# Mutations in a nanobody designed against a GrpB family protein

The site on this GrpB family protein from Alphaproteobacteria posed a problem of mixed chemistry. It comprised a helix bearing both charged and nonpolar side chains, a short loop and a strand. A binder covering such a surface must compensate for the water it strips from polar groups while fitting against the nonpolar ones. All structures and binding effects described here, however plausible, were predicted rather than measured.

Target sequence: MVELTEHAPEWADQFEDEALRISRVLGDNLTSIHHIGSTAVPGLVAKPIIDLMAEVASLEACDQAQPAMQLLGYEAMGAYGIPGRRYFRKFNADRRRTHHLHVFLNGSDHAIRHLAFRDYLIAHPETAGEYGNLKRKLSKIDGGDWDSYVSGKEKFINSTERLALTWVAGRGE

Starting nanobody sequence: QVQLVESGGGLVQAGGSLRLSCAASGSSGKGRVMGWYRQAPGKQRELVAAITSKGTIYYADSVKGRFTLSRDNAKNTVYLQMNSLKPEDTAVYYCNVLNNYRYWGQGTQVTVSS

Predicted complex (target, then binder):
Amino acid sequence: MVELTEHAPEWADQFEDEALRISRVLGDNLTSIHHIGSTAVPGLVAKPIIDLMAEVASLEACDQAQPAMQLLGYEAMGAYGIPGRRYFRKFNADRRRTHHLHVFLNGSDHAIRHLAFRDYLIAHPETAGEYGNLKRKLSKIDGGDWDSYVSGKEKFINSTERLALTWVAGRGE
Amino acid sequence: QVQLVESGGGLVQAGGSLRLSCAASGSSGKGRVMGWYRQAPGKQRELVAAITSKGTIYYADSVKGRFTLSRDNAKNTVYLQMNSLKPEDTAVYYCNVLNNYRYWGQGTQVTVSS
């Protein structure tokens, strides 16, 4: 079952609290940490899971931090299908996912794509609205099974990401 | 790129007090998590205290009850009042904001003599 929540202003605060906890664990290895994903886009309906993205100087040092990340409640998932990523999931006491952490090397194309996608949707509320409507439609199909929900969004995400990357390139000079 | 300048360090006897200041240039500190870090020789830089956009304050266990963090939004400045200082507080103190960890200032030296 996929449950969607209307955008909550508190998600930005939840990001800041968690980013601070993660920064204590990653220490000098951490060079940036960002709120990404749908919870970072005002007005966009989302699952209430805070997606964070960190850029680090060393993935090896990130791997060495896994025991400390576990003390914060994170499960280390390795690359989880994306080469050059370290992926972590955090659960609350009710065993519901509350946070996802994506870790990349400084300057990774994956990090750039995540930021471009977020920034594009923030700057284009009409596109964010279309995305929200797509999510609502997909969440109601036949009990909202997870694989169908994810695959149904894929075309929108891929095309929008391409637009976002072009748009960012035109802005950044 | 955010410019942050630390000041207020010095030499003080154990049990003494110091107040550190961190001035951010432009709008660097507005609406951001700001924090103080310290690094003793041969050790990693560690978070000492931080304040979130909403004003929630975190302190490392080693400084709770002795250090007080405050923010002056009008001056874009964060202060760390350090009381009851101990020799183990000796370090270079740095300030920074969330998402600026690629760039660190020179810091301000705090030396606590026994």
């Amino acid at each position: 079952m996929v449950e969607l929540t209307e955008h909550a202003p508190e998600w930005a605060d939840q990001f800041e609290d968690e980013a601070l906890r993660i920064s204590r664990v990653l220490g000098d290895n951490l060079t940036s940490i960002h709120h990404i994903g749908s919870t970072a886009v005002p007005g966009l309906v989302a699952k209430p899971i805070i997606d964070l993205m960190a850029e680090v100087a060393s993935l090896e040092a990130c791997d060495q931090a896994q025991p400390a990340m576990q003390l914060l409640g994170y499960e280390a998932m390795g690359a989880y299908g994306i080469p050059g990523r370290r992926y972590f999931r955090k659960f609350n006491a009710d065993r519901r996912r509350t946070h996802h952490l994506h870790v990349f090397l400084n300057g990774s194309d994956h990090a750039i794509r995540h930021l471009a996608f977020r920034d594009y949707l923030i700057a284009h509320p009409e596109t964010a609205g279309e995305y929200g409507n797509l999510k609502r439609k997909l969440s109601k199909i036949d009990g909202g099974d997870w694989d169908s929900y994810v695959s149904g969004k894929e075309k929108f995400i891929n095309s929008t990401e391409r637009l976002a990357l072009t748009w960012v390139a035109g802005r950044g000079e | 790129q955010v410019q942050l300048v630390e000041s207020g360090g010095g030499l003080v006897q154990a049990g003494g007090s110091l107040r550190l200041s961190c001035a951010a240039s432009g709008s660097s500190g507005k609406g951001r998590v700001m924090g103080w870090y310290r690094q003793a020789p041969g050790k990693q830089r560690e978070l000492v205290a931080a304040i979130t956009s909403k004003g929630t304050i975190y302190y490392a266990d080693s400084v709770k009850g002795r250090f007080t963090l405050s923010r002056d939004n009008a001056k874009n400045t964060v202060y760390l009042q350090m009381n009851s200082l101990k020799p183990e507080d000796t370090a270079v103190y740095y300030c920074n904001v969330l998402n600026n960890y690629r760039y660190w200032g020179q810091g301000t030296q705090v030396t606590v003599s026994s």

Numbering is sequential along each chain and follows no antibody scheme. Target residues are labelled as such, and all others belong to the binder. In the starting design, V33 in CDR1 and residues of CDR2 lay against the helix, framework residues R45 and L47 met target D28 and R24, respectively, and CDR3 reached the strand. Each trial mutated the running best, initially this design. Because mutations came in groups, their individual contributions could only be inferred.

Trial 1. R32I/Y58D/N100G was predicted to make the binder more potent at binding the target than the starting design. In CDR2, Y58 had rested against target R24, whereas D58 formed a salt bridge with it and also contacted target L20. In CDR3, N100 had made no stable contact, but G100 formed a main-chain hydrogen bond with target I33. I32 in CDR1 grazed target E16, replacing an unengaged arginine. The binder shifted, bringing T52 against target E16 and L20 and giving T56 a hydrogen bond to target D17, while V33 left target E16 and L98 left target F15 and A19. Charge pairing and backbone bonding plausibly outweighed these losses, and all three mutations were carried forward.

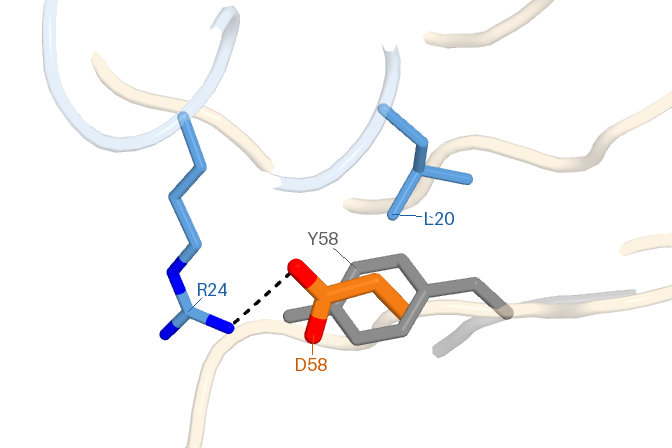
Y58D is shown beside target L20 and R24, with the old side chain in gray, the new one in orange and target residues in blue. Each close-up shows one of several predicted models, with close polar atoms joined by dashes; the description keeps to bonds found in a majority of the models.

Trial 2. T56D/Y59M/R102K was evaluated for its effect on binding, and the prediction was strongly unfavorable. In CDR2, the hydrogen bond from T56 to target D17 gave way to two neighbouring carboxylates, which probably repelled each other, and M59 lost the tyrosine's slight contact with target R24. In CDR3, R102 had hydrogen-bonded to the backbone of target G27 and L30, but lysine, with its smaller charged group, lost hold of the latter. A new salt bridge from K54 to target D17 apparently did not compensate, and the running best was kept.

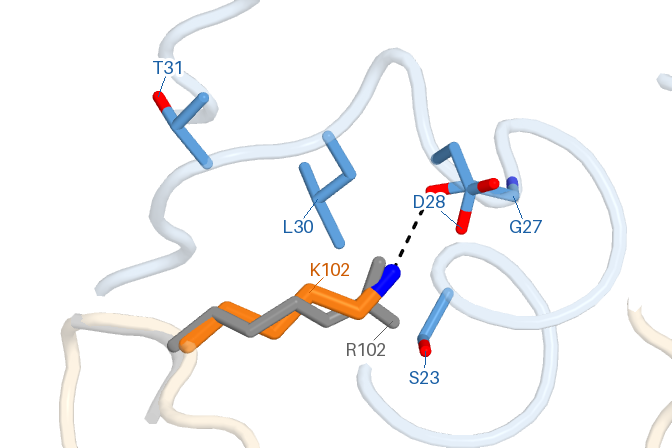
R102K is shown with target S23, G27, D28, L30 and T31.

Trial 3. Calculations indicated that I32L/G100N/Y101K disfavored complex formation. L32 gained packing against target F15 and E16, and N100 added contact with target H34 while keeping the main-chain bond, which therefore did not require glycine. However, Y101 in CDR3 had lain against target S32 and H34, whereas K101 only brushed target T31 and S32. Losing the ring's packing or glycine's conformational freedom may have outweighed the gains, and the mutations were dropped.

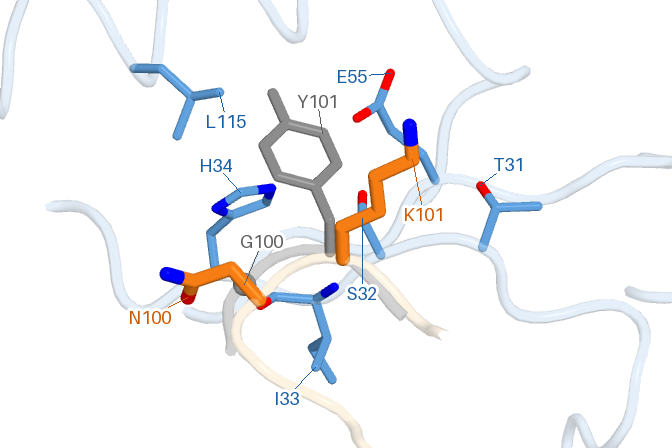
G100N and Y101K are shown with target T31, S32, I33 and H34.

Trial 4. I32K/R102Y was expected to leave the binder less potent than the running best. K32, like isoleucine, made only marginal contact with target E16. Y102 stayed against target L30 and T31 and hydrogen-bonded to target S23, but lost the arginine's bonds to the target backbone. V33 moved from target L20 to target E16, T52 also left target L20, and the salt bridge from R45 to target D28 broke. The aromatic ring seemed to replace arginine's bulk without its polar interactions, and the variant was set aside.

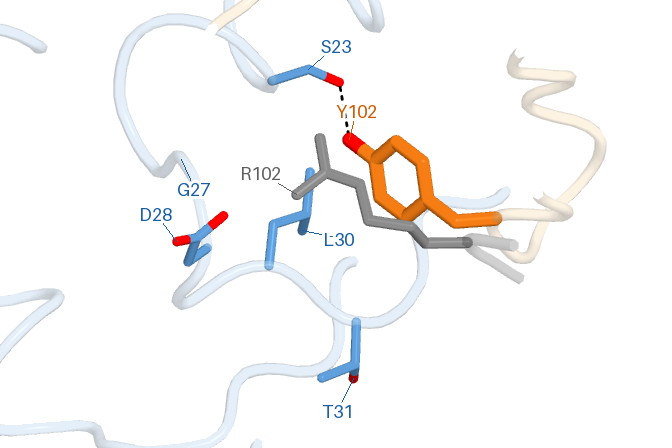
R102Y is shown with target S23, G27, D28, L30 and T31.

Trial 5. For I32L/T52H, the computed effect on binding was strongly unfavorable. T52 in CDR2 had fitted against target E16 and L20, but the variant adopted a different pose, with H52 meeting target R162 and T166, and L32 meeting target D109 and I112. The imidazole may have been too large for the original position, so the new contacts suggested displacement from the site. Neither mutation was retained.

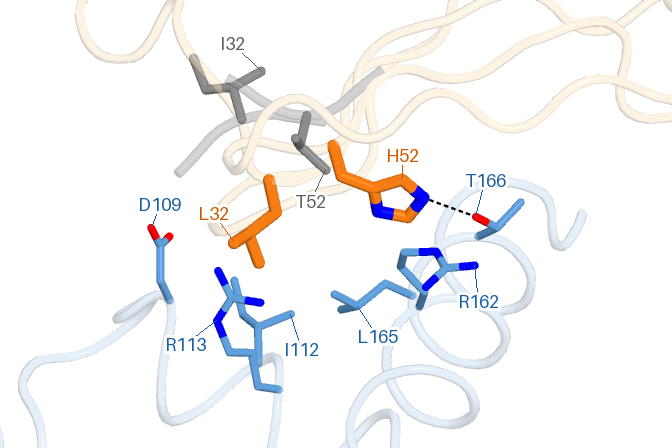
T52H and I32L are shown with target D109, I112, R162 and T166, with the old binder laid onto the new pose.

Trial 6. Calculations indicated that L98I/Y101N favored complex formation. L98 in CDR3 had packed against target I33, whereas I98 lightly touched target S23, L30 and I33. N101 likewise exchanged the tyrosine's packing on target S32 and H34 for glancing contacts along the strand. These lighter contacts did not explain the gain, although isoleucine's preference for an extended backbone may have contributed. Both mutations entered the running best.

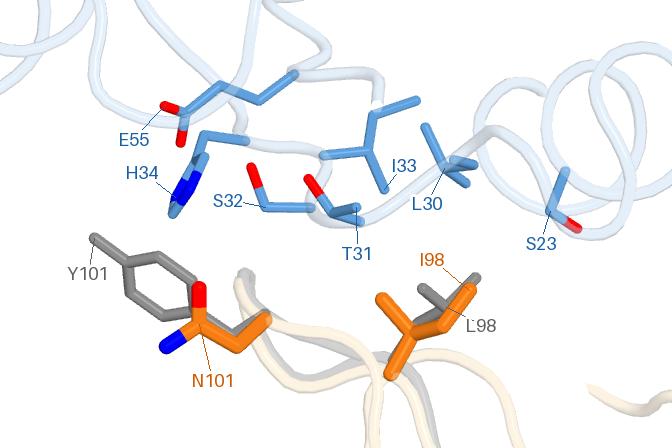
L98I and Y101N are shown with target S23, L30, T31, S32, I33 and H34.

Trial 7. T52S/R102P was predicted to render the binder far less potent, and the complex could not be modelled reliably. Serine removed a methyl group from a residue that had contacted target E16 and L20. Proline lacks both the guanidinium group and the backbone amide hydrogen, so it probably could not reproduce the bonds from R102 to target G27, L30 and T31. The running best stood.

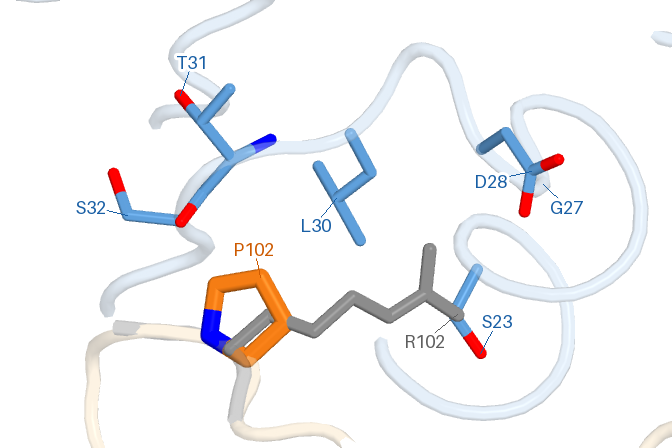
R102P is shown with target G27, D28, L30, T31 and S32.

Trial 8. Y59Q/G100V was assessed computationally, and the call was strongly unfavorable. Y59 in CDR2 had hydrogen-bonded through its backbone to target R24, which Q59 scarcely reached. V100 kept the bond to target I33 and added packing against target H34, while R102 gained a bond to the backbone of target S23 but lost packing against target L30. The missing CDR2 bond or strain from a branched residue at position 100 could have been responsible. Both mutations were discarded.

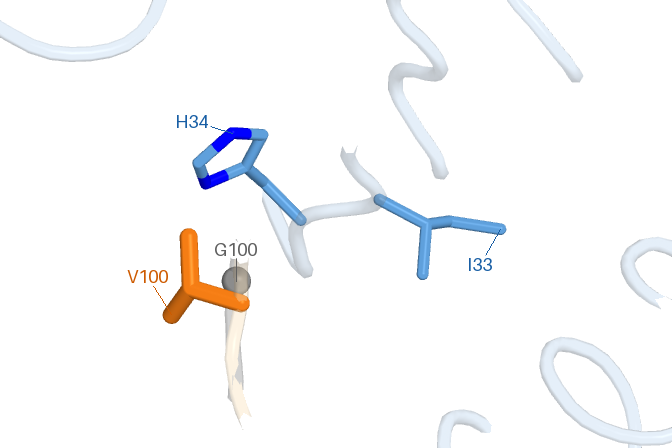
G100V is shown with target I33 and H34.

Trial 9. According to the calculations, T52N/K54A disfavored complex formation. N52 traded threonine's packing against target E16 and L20 for a hydrogen bond to target D17, and T56 shifted its packing from target D17 to L20. Also in CDR2, A54 lost the lysine's contact with target D13 and only skimmed target E16. Removing a positive charge beside this acidic stretch may have added to the cost, and the variant was not kept.

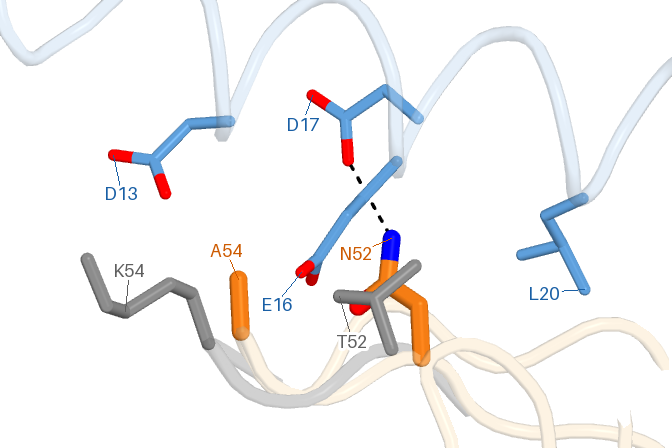
T52N and K54A are shown with target D13, E16, D17 and L20.

Trial 10. T52I/I57F/R102L was expected to make the binder much less potent, and no dependable binding geometry emerged. Leucine could not supply the side-chain hydrogen bonds that R102 had made to the target loop, and I52 replaced a hydroxyl with extra bulk beside target E16 and L20. I57 in CDR2 had made no stable contact, leaving the role of phenylalanine unclear. The running best was unchanged.

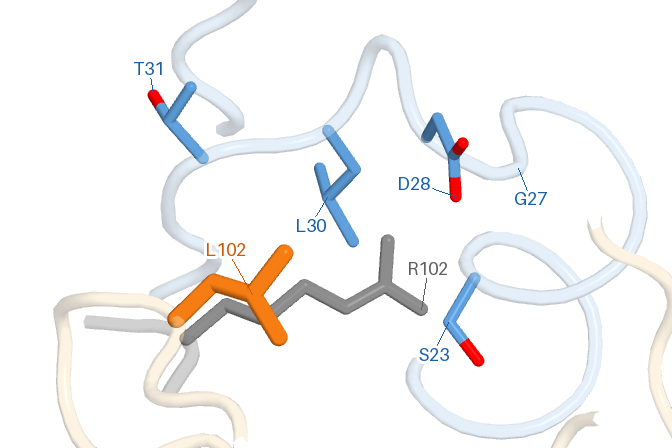
R102L is shown with target G27, D28, L30 and T31, with the variant laid onto the earlier design's pose.

Trial 11. The predicted effect of I57V/G100S on binding was unfavorable. Position 57 remained unengaged, S100 preserved the main-chain bond to target I33, and the only loss was the packing of T56 against target D17. The contacts explained little, although even a small side chain at position 100 may have restricted the loop's conformation. Neither change was carried forward.

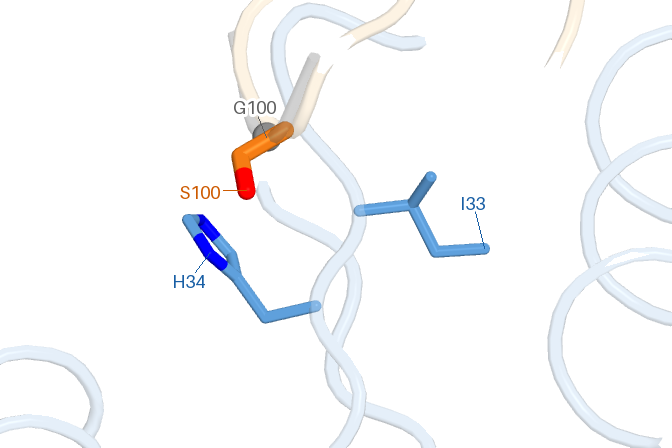
G100S is shown with target I33 and H34.

Trial 12. Calculations indicated that A50V/Y59Q/I98Y strongly disfavored complex formation, and the binder could not be placed with confidence. A50 in CDR2 had lightly touched target L20, as I98 had target S23, L30 and I33. Light contact need not imply spare room, and the larger replacements may have crowded the interface. Y59Q may also have cost the backbone bond to target R24, as in trial 8. The variant was rejected.

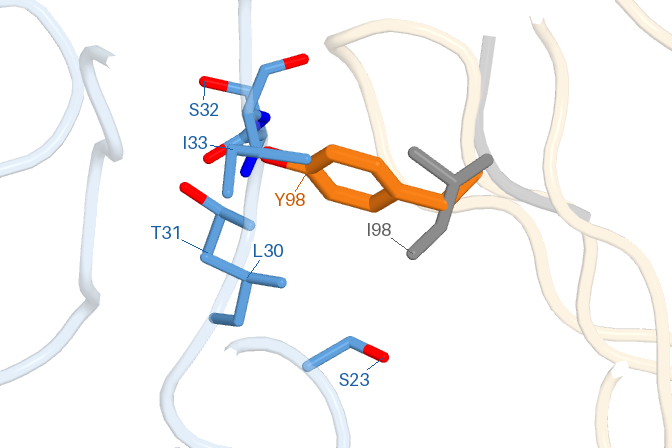
I98Y is shown with target S23, L30 and I33, with the variant laid onto the earlier design's pose.

Trial 13. I32L/G100N was predicted to leave the binder far less potent than the running best. I32 by now rested against target F15 and E16, of which L32 retained only the latter. N100 again kept the bond to target I33 and contacted target H34, and A50 settled against target L20. Together with trial 3, this suggested that the pair was costly even without Y101K, although the modest contact changes did not account for the size of the loss. The pair was dropped.

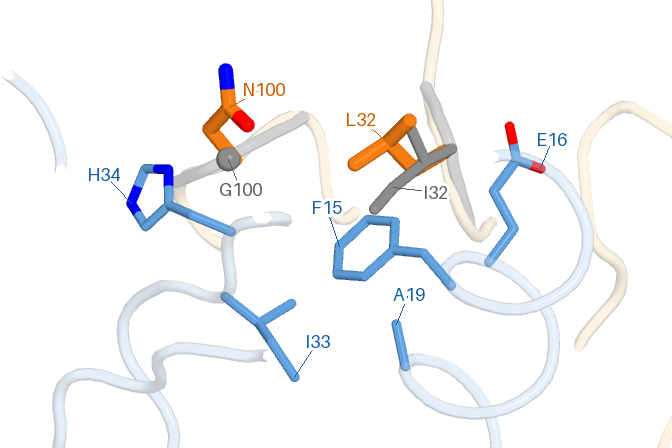
I32L and G100N are shown with target F15, E16, A19, I33 and H34.

Trial 14. S53R/K54R/G100L was evaluated, and the prediction was strongly unfavorable. In CDR2, R53 replaced serine's hydrogen bonds to target E16 with a salt bridge, and R54 paired with target D17 while still touching target D13. However, L100 lost the main-chain bond to target I33, R102 lost packing against target L30 and T31, and T52 left target E16. Added charge pairing apparently could not offset a poorer fit along the strand, and the running best was retained.

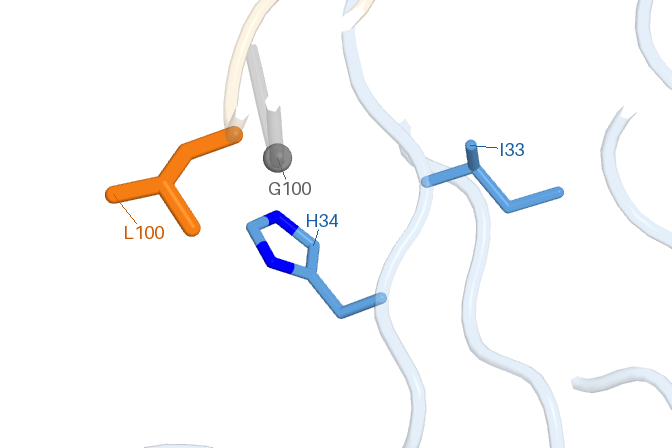
G100L is shown with target I33 and H34.

Trial 15. In the calculations, T56I/I98L/R102I strongly disfavored complex formation. I56, lacking a hydroxyl, lost the hydrogen bond to target D17, while L98 regained packing against target I33. I102 preserved the arginine's packing and its main-chain bond to target T31, but not its bonds to target G27 and L30. Nonpolar contact thus appeared a poor substitute for these hydrogen bonds, and none of the mutations was kept.

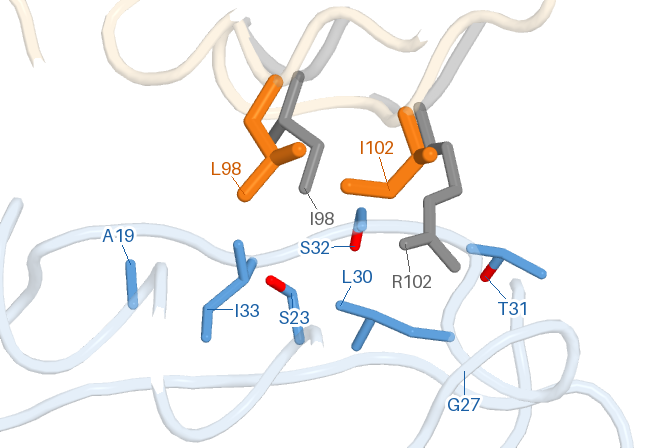
I98L and R102I are shown with target S23, G27, L30, T31 and I33.

Trial 16. T52K/R102K was expected to render the binder much less potent. K52 left target E16 and L20 to form a salt bridge with target D17, while T56 lost its hold on that aspartate and V33 lost target L20. K102 kept bonds to target G27 and T31 but exchanged the one to target L30 for one to target S23. The new salt bridge seemed to come at the expense of established interactions, and the variant was discarded.

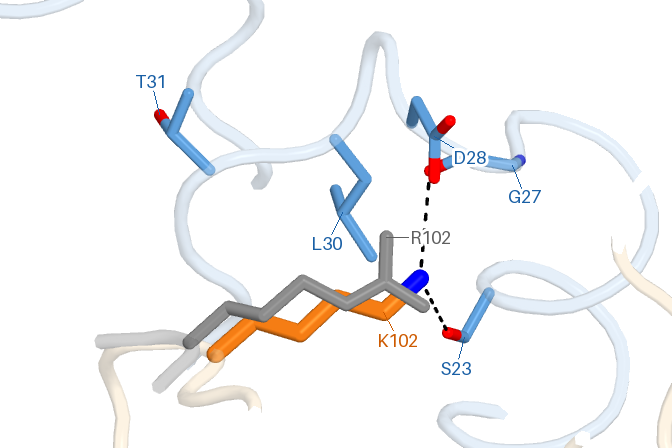
R102K is shown with target S23, G27, D28, L30 and T31.

The best design overall came from trial 6. It carried R32I/Y58D/L98I/N100G/Y101N and was predicted to bind far better than the starting design, through a confidently modelled interface.

Final nanobody sequence: QVQLVESGGGLVQAGGSLRLSCAASGSSGKGIVMGWYRQAPGKQRELVAAITSKGTIDYADSVKGRFTLSRDNAKNTVYLQMNSLKPEDTAVYYCNVINGNRYWGQGTQVTVSS

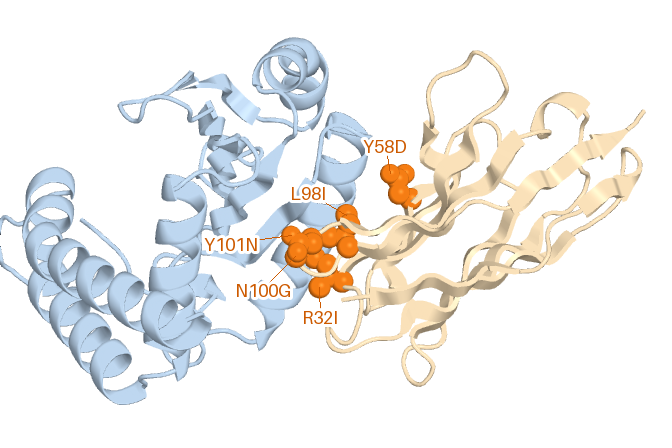
The final complex is shown with the target in pale blue, the binder in pale orange and side chains that differ from the start as orange spheres.

Along the target helix, the predictions favored compact side chains matched to the local chemistry: nonpolar I32 and V33 against target F15 and L20, T52 against target E16 and L20, and the hydroxyls of S53 and T56 bonded to target E16 and D17. Opposite charges paired D58 with target R24 and R45 with target D28, supported by L47, K54 and Y59. Along the target loop and strand, they favored glycine at position 100, bonded to the backbone of target I33, and arginine at position 102, bonded to the backbone of target G27, L30 and T31. Light contact sufficed at positions 98 and 101. Although no mutation was tested alone, every variant that replaced T52, G100 or R102 fared worse. The predictions also argued against an acid beside target D17, added bulk at positions 50 and 98, and new salt bridges gained at the cost of existing packing and hydrogen bonds.